Biochemist: A phenylalanine sits in a loop of our target, a glutaredoxin-like protein from Pezizales. The binder facing it is a 67-residue minibinder.

Target sequence: MPLPRLPVHLTFFSRASCALCTNARQILAQAWERRPFEYVEIDVMTTPEKKWKDAYEFDVPVIHVVPTIGKEAMGDITEEGKKLMHRFSVDEVTSVLEEVAKLRREK

Starting binder sequence: QNIYERALRLLRSPEMRREFRRNPERLEAMYELLRDMYRNAEDRDERERRRFERFVREVERVVRENQ

Predicted complex (target, then binder):
Amino acid sequence: MPLPRLPVHLTFFSRASCALCTNARQILAQAWERRPFEYVEIDVMTTPEKKWKDAYEFDVPVIHVVPTIGKEAMGDITEEGKKLMHRFSVDEVTSVLEEVAKLRREK
Amino acid sequence: QNIYERALRLLRSPEMRREFRRNPERLEAMYELLRDMYRNAEDRDERERRRFERFVREVERVVRENQ
């Protein structure tokens, strides 16, 4: 009996040849297995949006978690969004996802 | 385009030096990223080795300044 998808969108910023990013991807997969969510991965070195390379080239992995709002632009972090960087656990990711999902429900 | 030269420029920036003092985890993450890239690179010529070694020496200098 799978749980319903959380009303959140998670953007994972990564790059090739990044061991921390490989570990983060596995952690995100485990978090998704607990509760599914919308997910996109952006390679900061190949994306046409140069702002992500400028911001995160040396800081990956990074995740942005925002409430799902229709067809909103993915990647950007809103005032209600949360950011985790470098190292994070399944429990930390799950906590952030639920925190952001709760804000969506209460509004 | 060379990642080690770009990283070295950041390490020498006064603004980034201050940021690494406030947030040493950020420097550690940058070092791990570049070290792992270097270790896993298939074509490590002498020029690239010198660039990586220069980057590592500067990381060590920043760490000493922060102690």

How do they meet?

Structural biologist: That phenylalanine, the target's F58, lies against I3, A7 and L10 of binder helix 1 and M30, L33 and L34 of helix 3. Helix 3 also reaches the target loops around R15 and H86. Nothing here is measured: the structures and all effects on binding are computed predictions.

Biochemist: The first candidate is R6->F. The binder's R6, in helix 1, forms a salt bridge with the target's E57 and lies near the like-charged K53. What happens?

Structural biologist: It ranks far lower than the start, and no reliable pose emerges. Phenylalanine cannot pair with a carboxylate, so losing the salt bridge is a plausible cause.

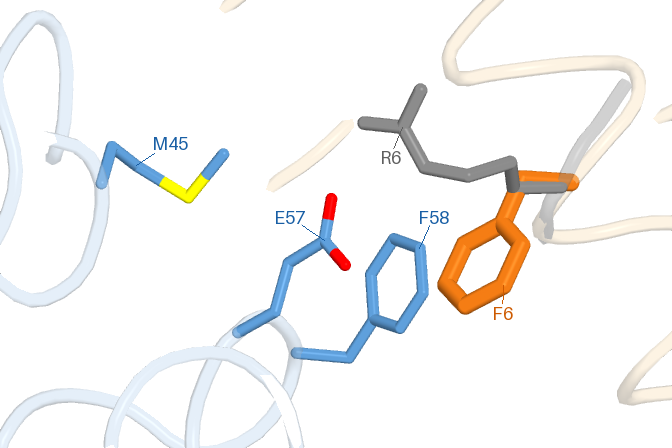
R6->F overlaid on the earlier pose near M45, E57 and F58, with the old side chain gray, the new one orange and target residues blue. The close-ups each come from a single predicted structure, whose polar contacts are dashed; only those that persist from model to model count as bonds in the text.

Biochemist: And R6->Q, a polar side chain facing E57?

Structural biologist: The predicted effect is strongly negative, again with an uncertain placement. Glutamine can form hydrogen bonds but is shorter and neutral, which suggests polarity alone is insufficient.

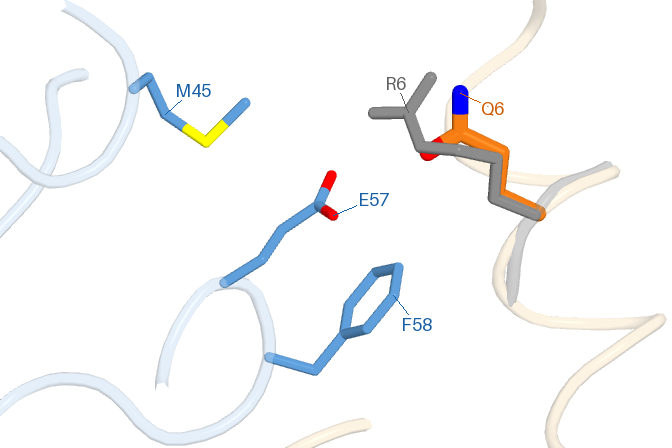
R6->Q overlaid on the earlier pose near the target's M45, E57 and F58.

Biochemist: Next is R6->H/E25->S/L33->A. In helix 3, E25 grazes the target's H86, while L33 rests against its R15, C18 and F58.

Structural biologist: This ranks much worse and has no dependable pose. It gives up both the arginine and a hydrophobic side chain, so I cannot apportion the loss.

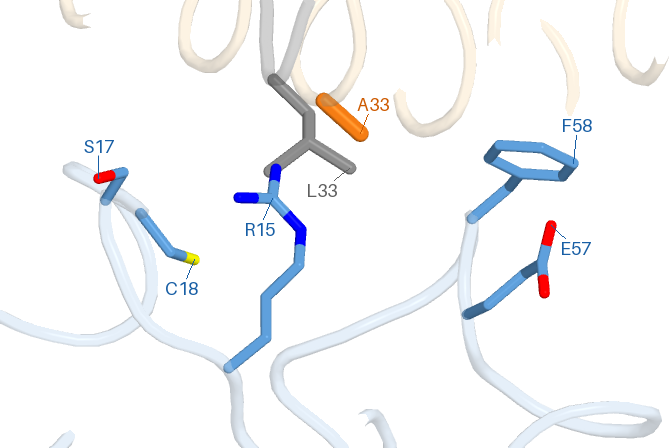
L33->A with the target's R15, C18, E57 and F58.

Biochemist: What about R26->H? That helix 3 arginine lies against the target's D59 and H86 and forms a salt bridge with D59.

Structural biologist: It ranks far below the start. H26 still touches H86 but loses D59, probably because histidine is shorter and mostly uncharged.

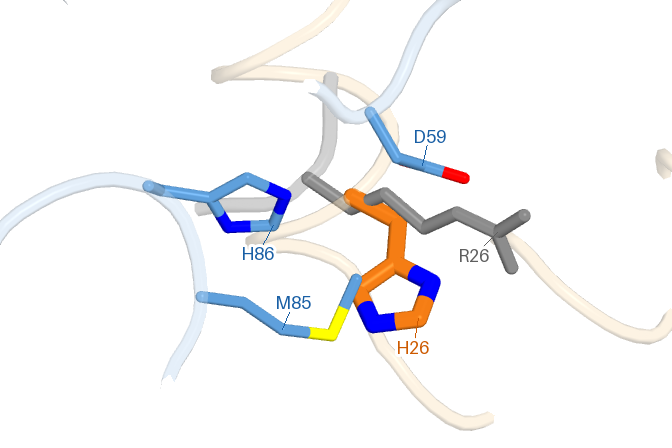
R26->H with the target's D59, M85 and H86.

Biochemist: Suppose L33->A comes alone, trimming the side chain that meets R15, C18 and F58?

Structural biologist: The predicted effect is large and negative. A33 only brushes the target's R15 and E57. A methyl group apparently cannot fill the space between the two loops as leucine does.

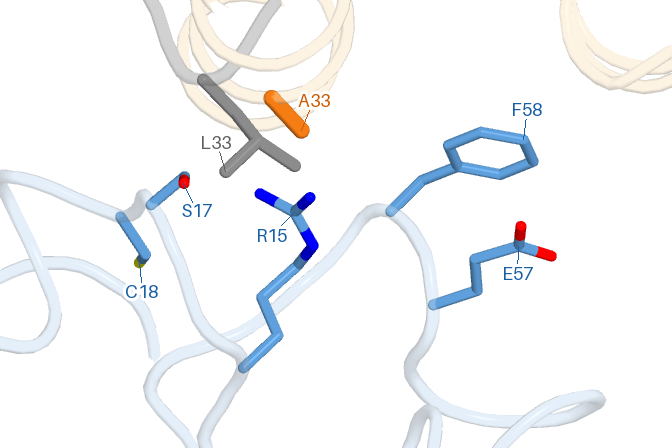
L33->A with the target's R15, S17, C18, E57 and F58.

Biochemist: How does R26->I fare opposite D59 and H86?

Structural biologist: It ranks much lower, and the binder cannot be placed with confidence. Isoleucine offers the aspartate no charge, consistent with the histidine result.

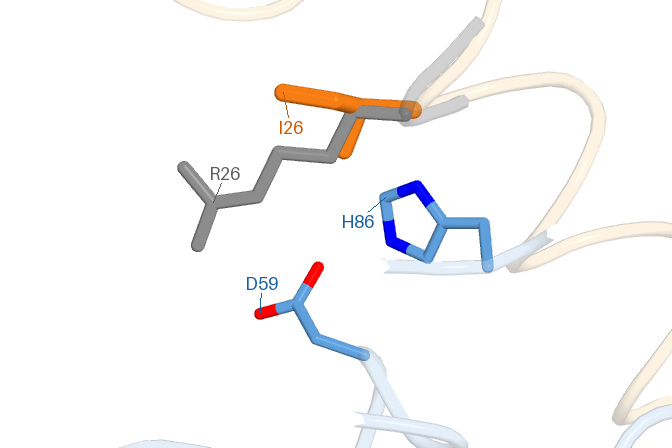
R26->I overlaid on the earlier pose near the target's D59 and H86.

Biochemist: Then A29->L, where a helix 3 alanine sits against the target's H86?

Structural biologist: That candidate ranks worse. L29 still meets H86, but the binder's R26 no longer does. The added bulk may disturb a close fit around the histidine.

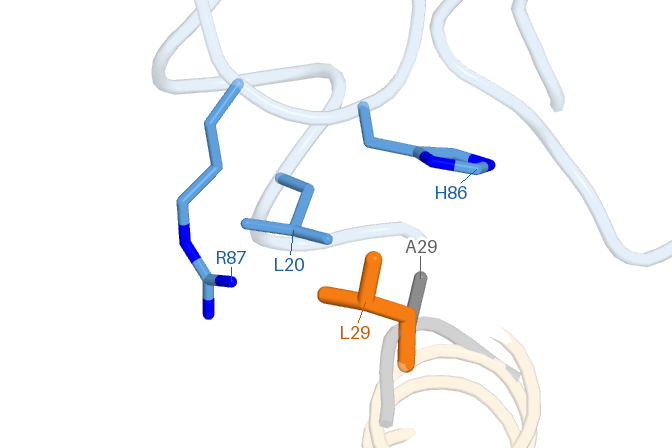
A29->L with the target's L20, H86 and R87.

Biochemist: Now R6->L/E32->R/M37->Q. R6 pairs with E57, and in helix 3, E32 pairs with the target's R87 while M37 lies against its R15 and S17.

Structural biologist: Together they have a strongly negative predicted effect, with no trustworthy pose. Both charge pairings are removed, which could explain it, but no mutation can be judged individually here.

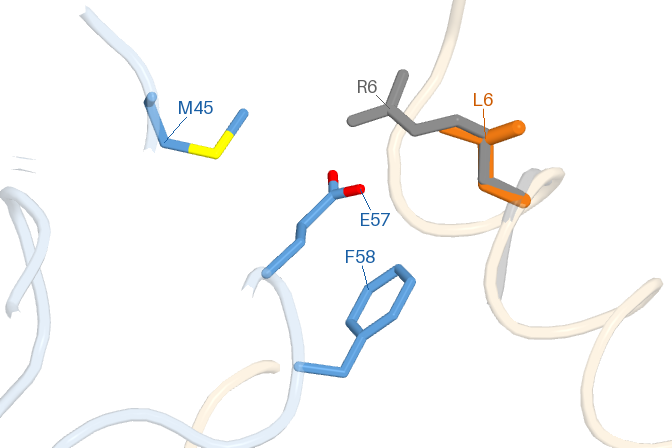
R6->L overlaid on the earlier pose near the target's M45, E57 and F58.

Biochemist: What does R26->K do to the contacts with D59 and H86?

Structural biologist: It ranks about level with the start, which remains the running best. K26 keeps the packing and salt bridge with D59 but lets go of H86. Histidine kept the opposite partner and fell far, so the charge pairing seems to matter more.

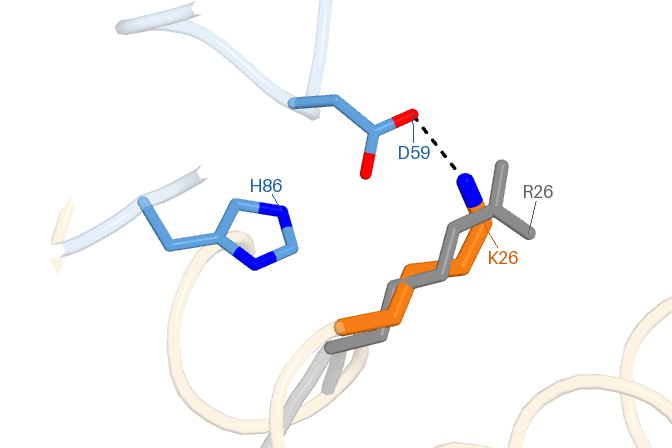
R26->K with the target's D59 and H86.

Biochemist: Helix 1 has A7 against the target's F58. How about A7->L?

Structural biologist: The predicted effect is negative. L7 touches F58, but the binder's L10 loses the ring, while its D36 gains a hydrogen bond to the target's A19 backbone. Leucine may crowd the pocket and shift the fit.

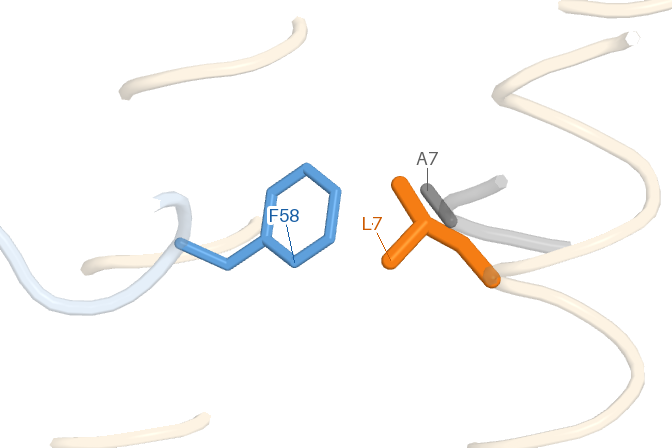
A7->L with the target's F58.

Biochemist: And E32->K, at the glutamate paired with the target's R87?

Structural biologist: It ranks lower. K32 puts a positive charge beside R87, so an attraction likely becomes a repulsion.

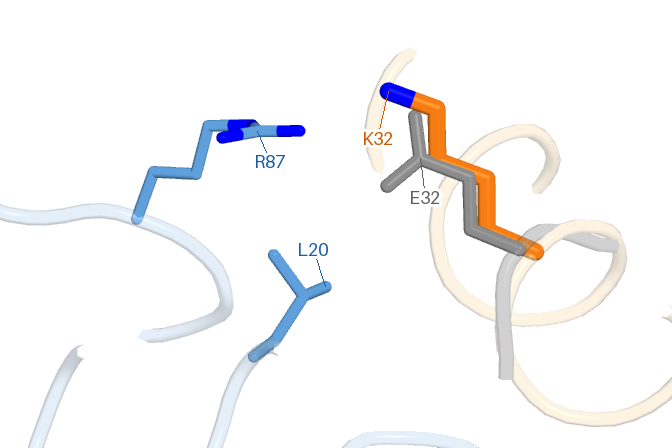
E32->K with the target's L20 and R87.

Biochemist: Take R6->Q/E25->H/D36->S. R6 pairs with E57, and the helix 3 residues E25 and D36 lightly touch the target's H86 and A19, respectively.

Structural biologist: The candidate ranks far worse, without a credible pose. R6->Q does that alone, so we learn only that the other mutations fail to rescue it.

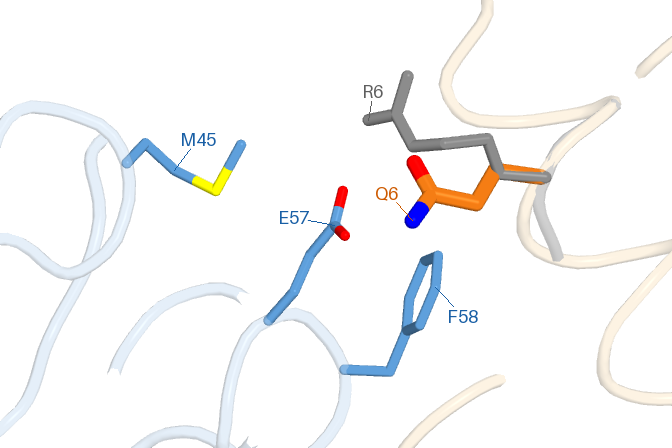
R6->Q overlaid on the earlier pose near the target's M45, E57 and F58.

Biochemist: What of E28->R? This helix 3 glutamate has no consistent contact with the target.

Structural biologist: The predicted effect is positive, making this the running best. R28 lies near the target's R87, a like charge, so the contacts do not explain the gain.

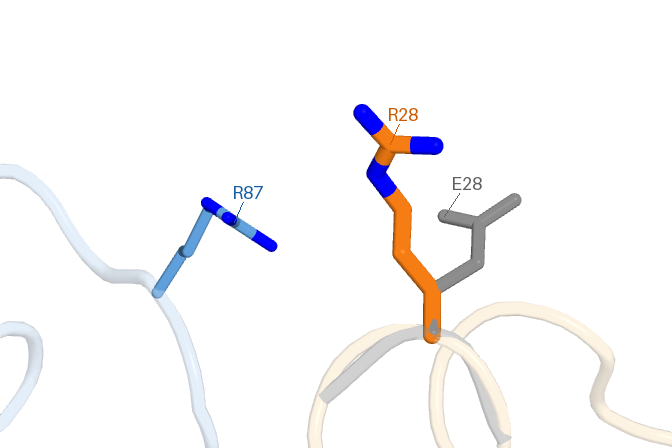
E28->R with the target's R87.

Biochemist: With R28 carried forward, consider R6->Y/A29->R/E32->D. R6 now leans on F58 as well as pairing with E57, A29 meets H86, and E32 pairs with R87.

Structural biologist: It ranks far below the running best, and its placement is unreliable. Losing the charge at 6, enlarging 29 and shortening the acid at 32 could each contribute.

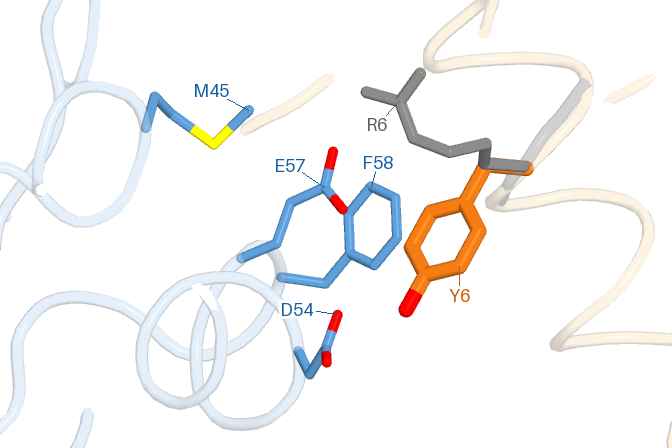
R6->Y overlaid on the earlier pose near the target's M45, D54, E57 and F58.

Biochemist: And A29->I/E32->K/L33->M? A29 and E32 have the same partners, and L33 now touches the target's V60 along with R15, C18 and F58.

Structural biologist: The predicted effect is heavily negative, with no well-defined pose. E32->K is unfavorable alone and the branched isoleucine may crowd H86, but the methionine's part is unknown.

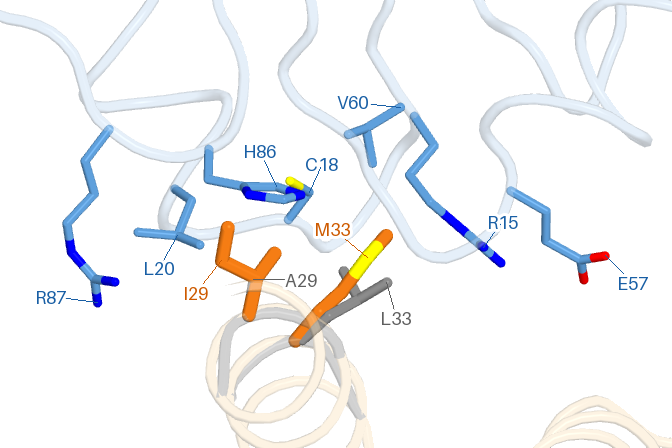
L33->M and A29->I overlaid on the earlier pose near the target's R15, C18, V60, H86 and R87.

Biochemist: Next comes N2->S/M37->Q/R47->A. M37 lies against the target's R15 and S17. Neither N2, in a loop, nor R47, in helix 4, has a lasting target contact.

Structural biologist: This ranks far higher and becomes the running best. Q37 hydrogen-bonds to R15 and to the backbone of A16 and S17, while S2 and A47 stay clear of the target. The binder's D36 gains a hydrogen bond to the A19 backbone and its N40 settles against S17, though R26 stops packing against D59.

An amide suits a loop with available backbone groups, so Q37 is a plausible contributor. Still, the gain belongs to the set, and the same mutation also appears in a candidate that loses R6 and E32 and ranks far lower.

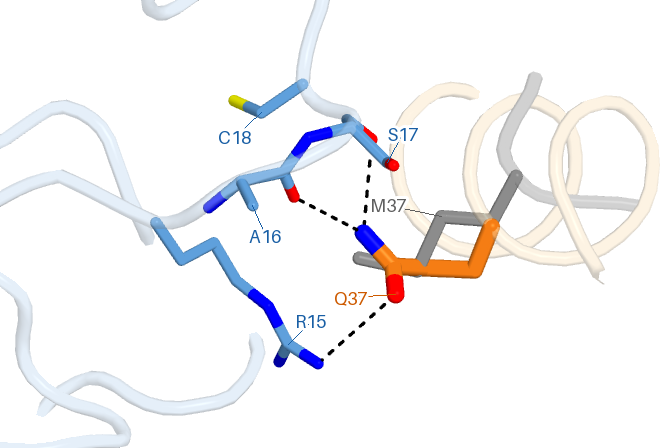
M37->Q with the target's R15, A16, S17 and C18.

Biochemist: On that background, what does A29->M do where alanine meets H86?

Structural biologist: It ranks much worse than the running best. M29 touches both H86 and R87, yet the wider contact brings no predicted benefit. As with leucine, the side chain may be too large.

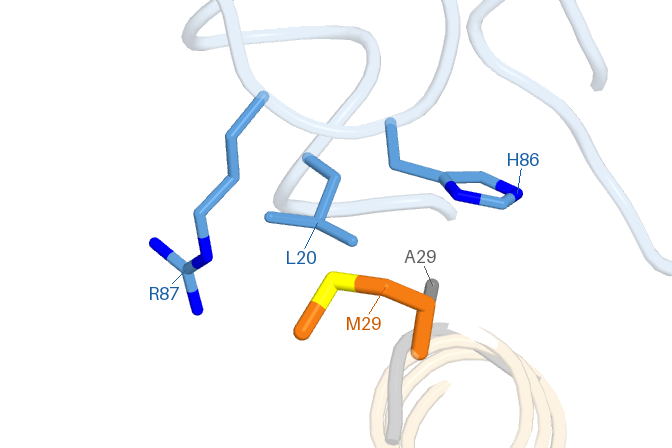
A29->M with the target's L20, H86 and R87.

Biochemist: Which design is best overall?

Structural biologist: The one carrying N2->S/E28->R/M37->Q/R47->A. It ranks far better than the start, and its interface is confidently predicted.

Final binder sequence: QSIYERALRLLRSPEMRREFRRNPERLRAMYELLRDQYRNAEDRDEAERRRFERFVREVERVVRENQ

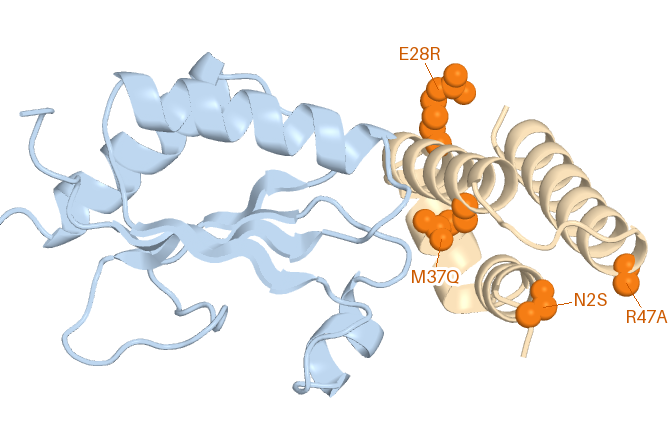
The final complex, with the target pale blue, the binder pale orange and side chains that differ from the start as orange spheres.

Biochemist: So what does this target want from a binder?

Structural biologist: The predictions favor a hydrophobic pocket for the target's F58, built from the binder's I3, A7, L10, M30, L33 and L34, with leucine at 33 also reaching R15, C18 and V60. Around it they favor complementary charges: arginine at 6 for E57, arginine or lysine at 26 for D59, and glutamate at 32 for R87, which E25 also pairs with in the final design.

At the target's R15 to A19 stretch, the best design offers hydrogen bonds from D36 and Q37, although their separate contributions are untested. Arginine at 28 is favored for reasons that remain unclear.

The predictions argue against neutral replacements at 6 and 26, a positive charge at 32, shrinking L33 to alanine, and bulky side chains in place of the alanines at 7 and 29.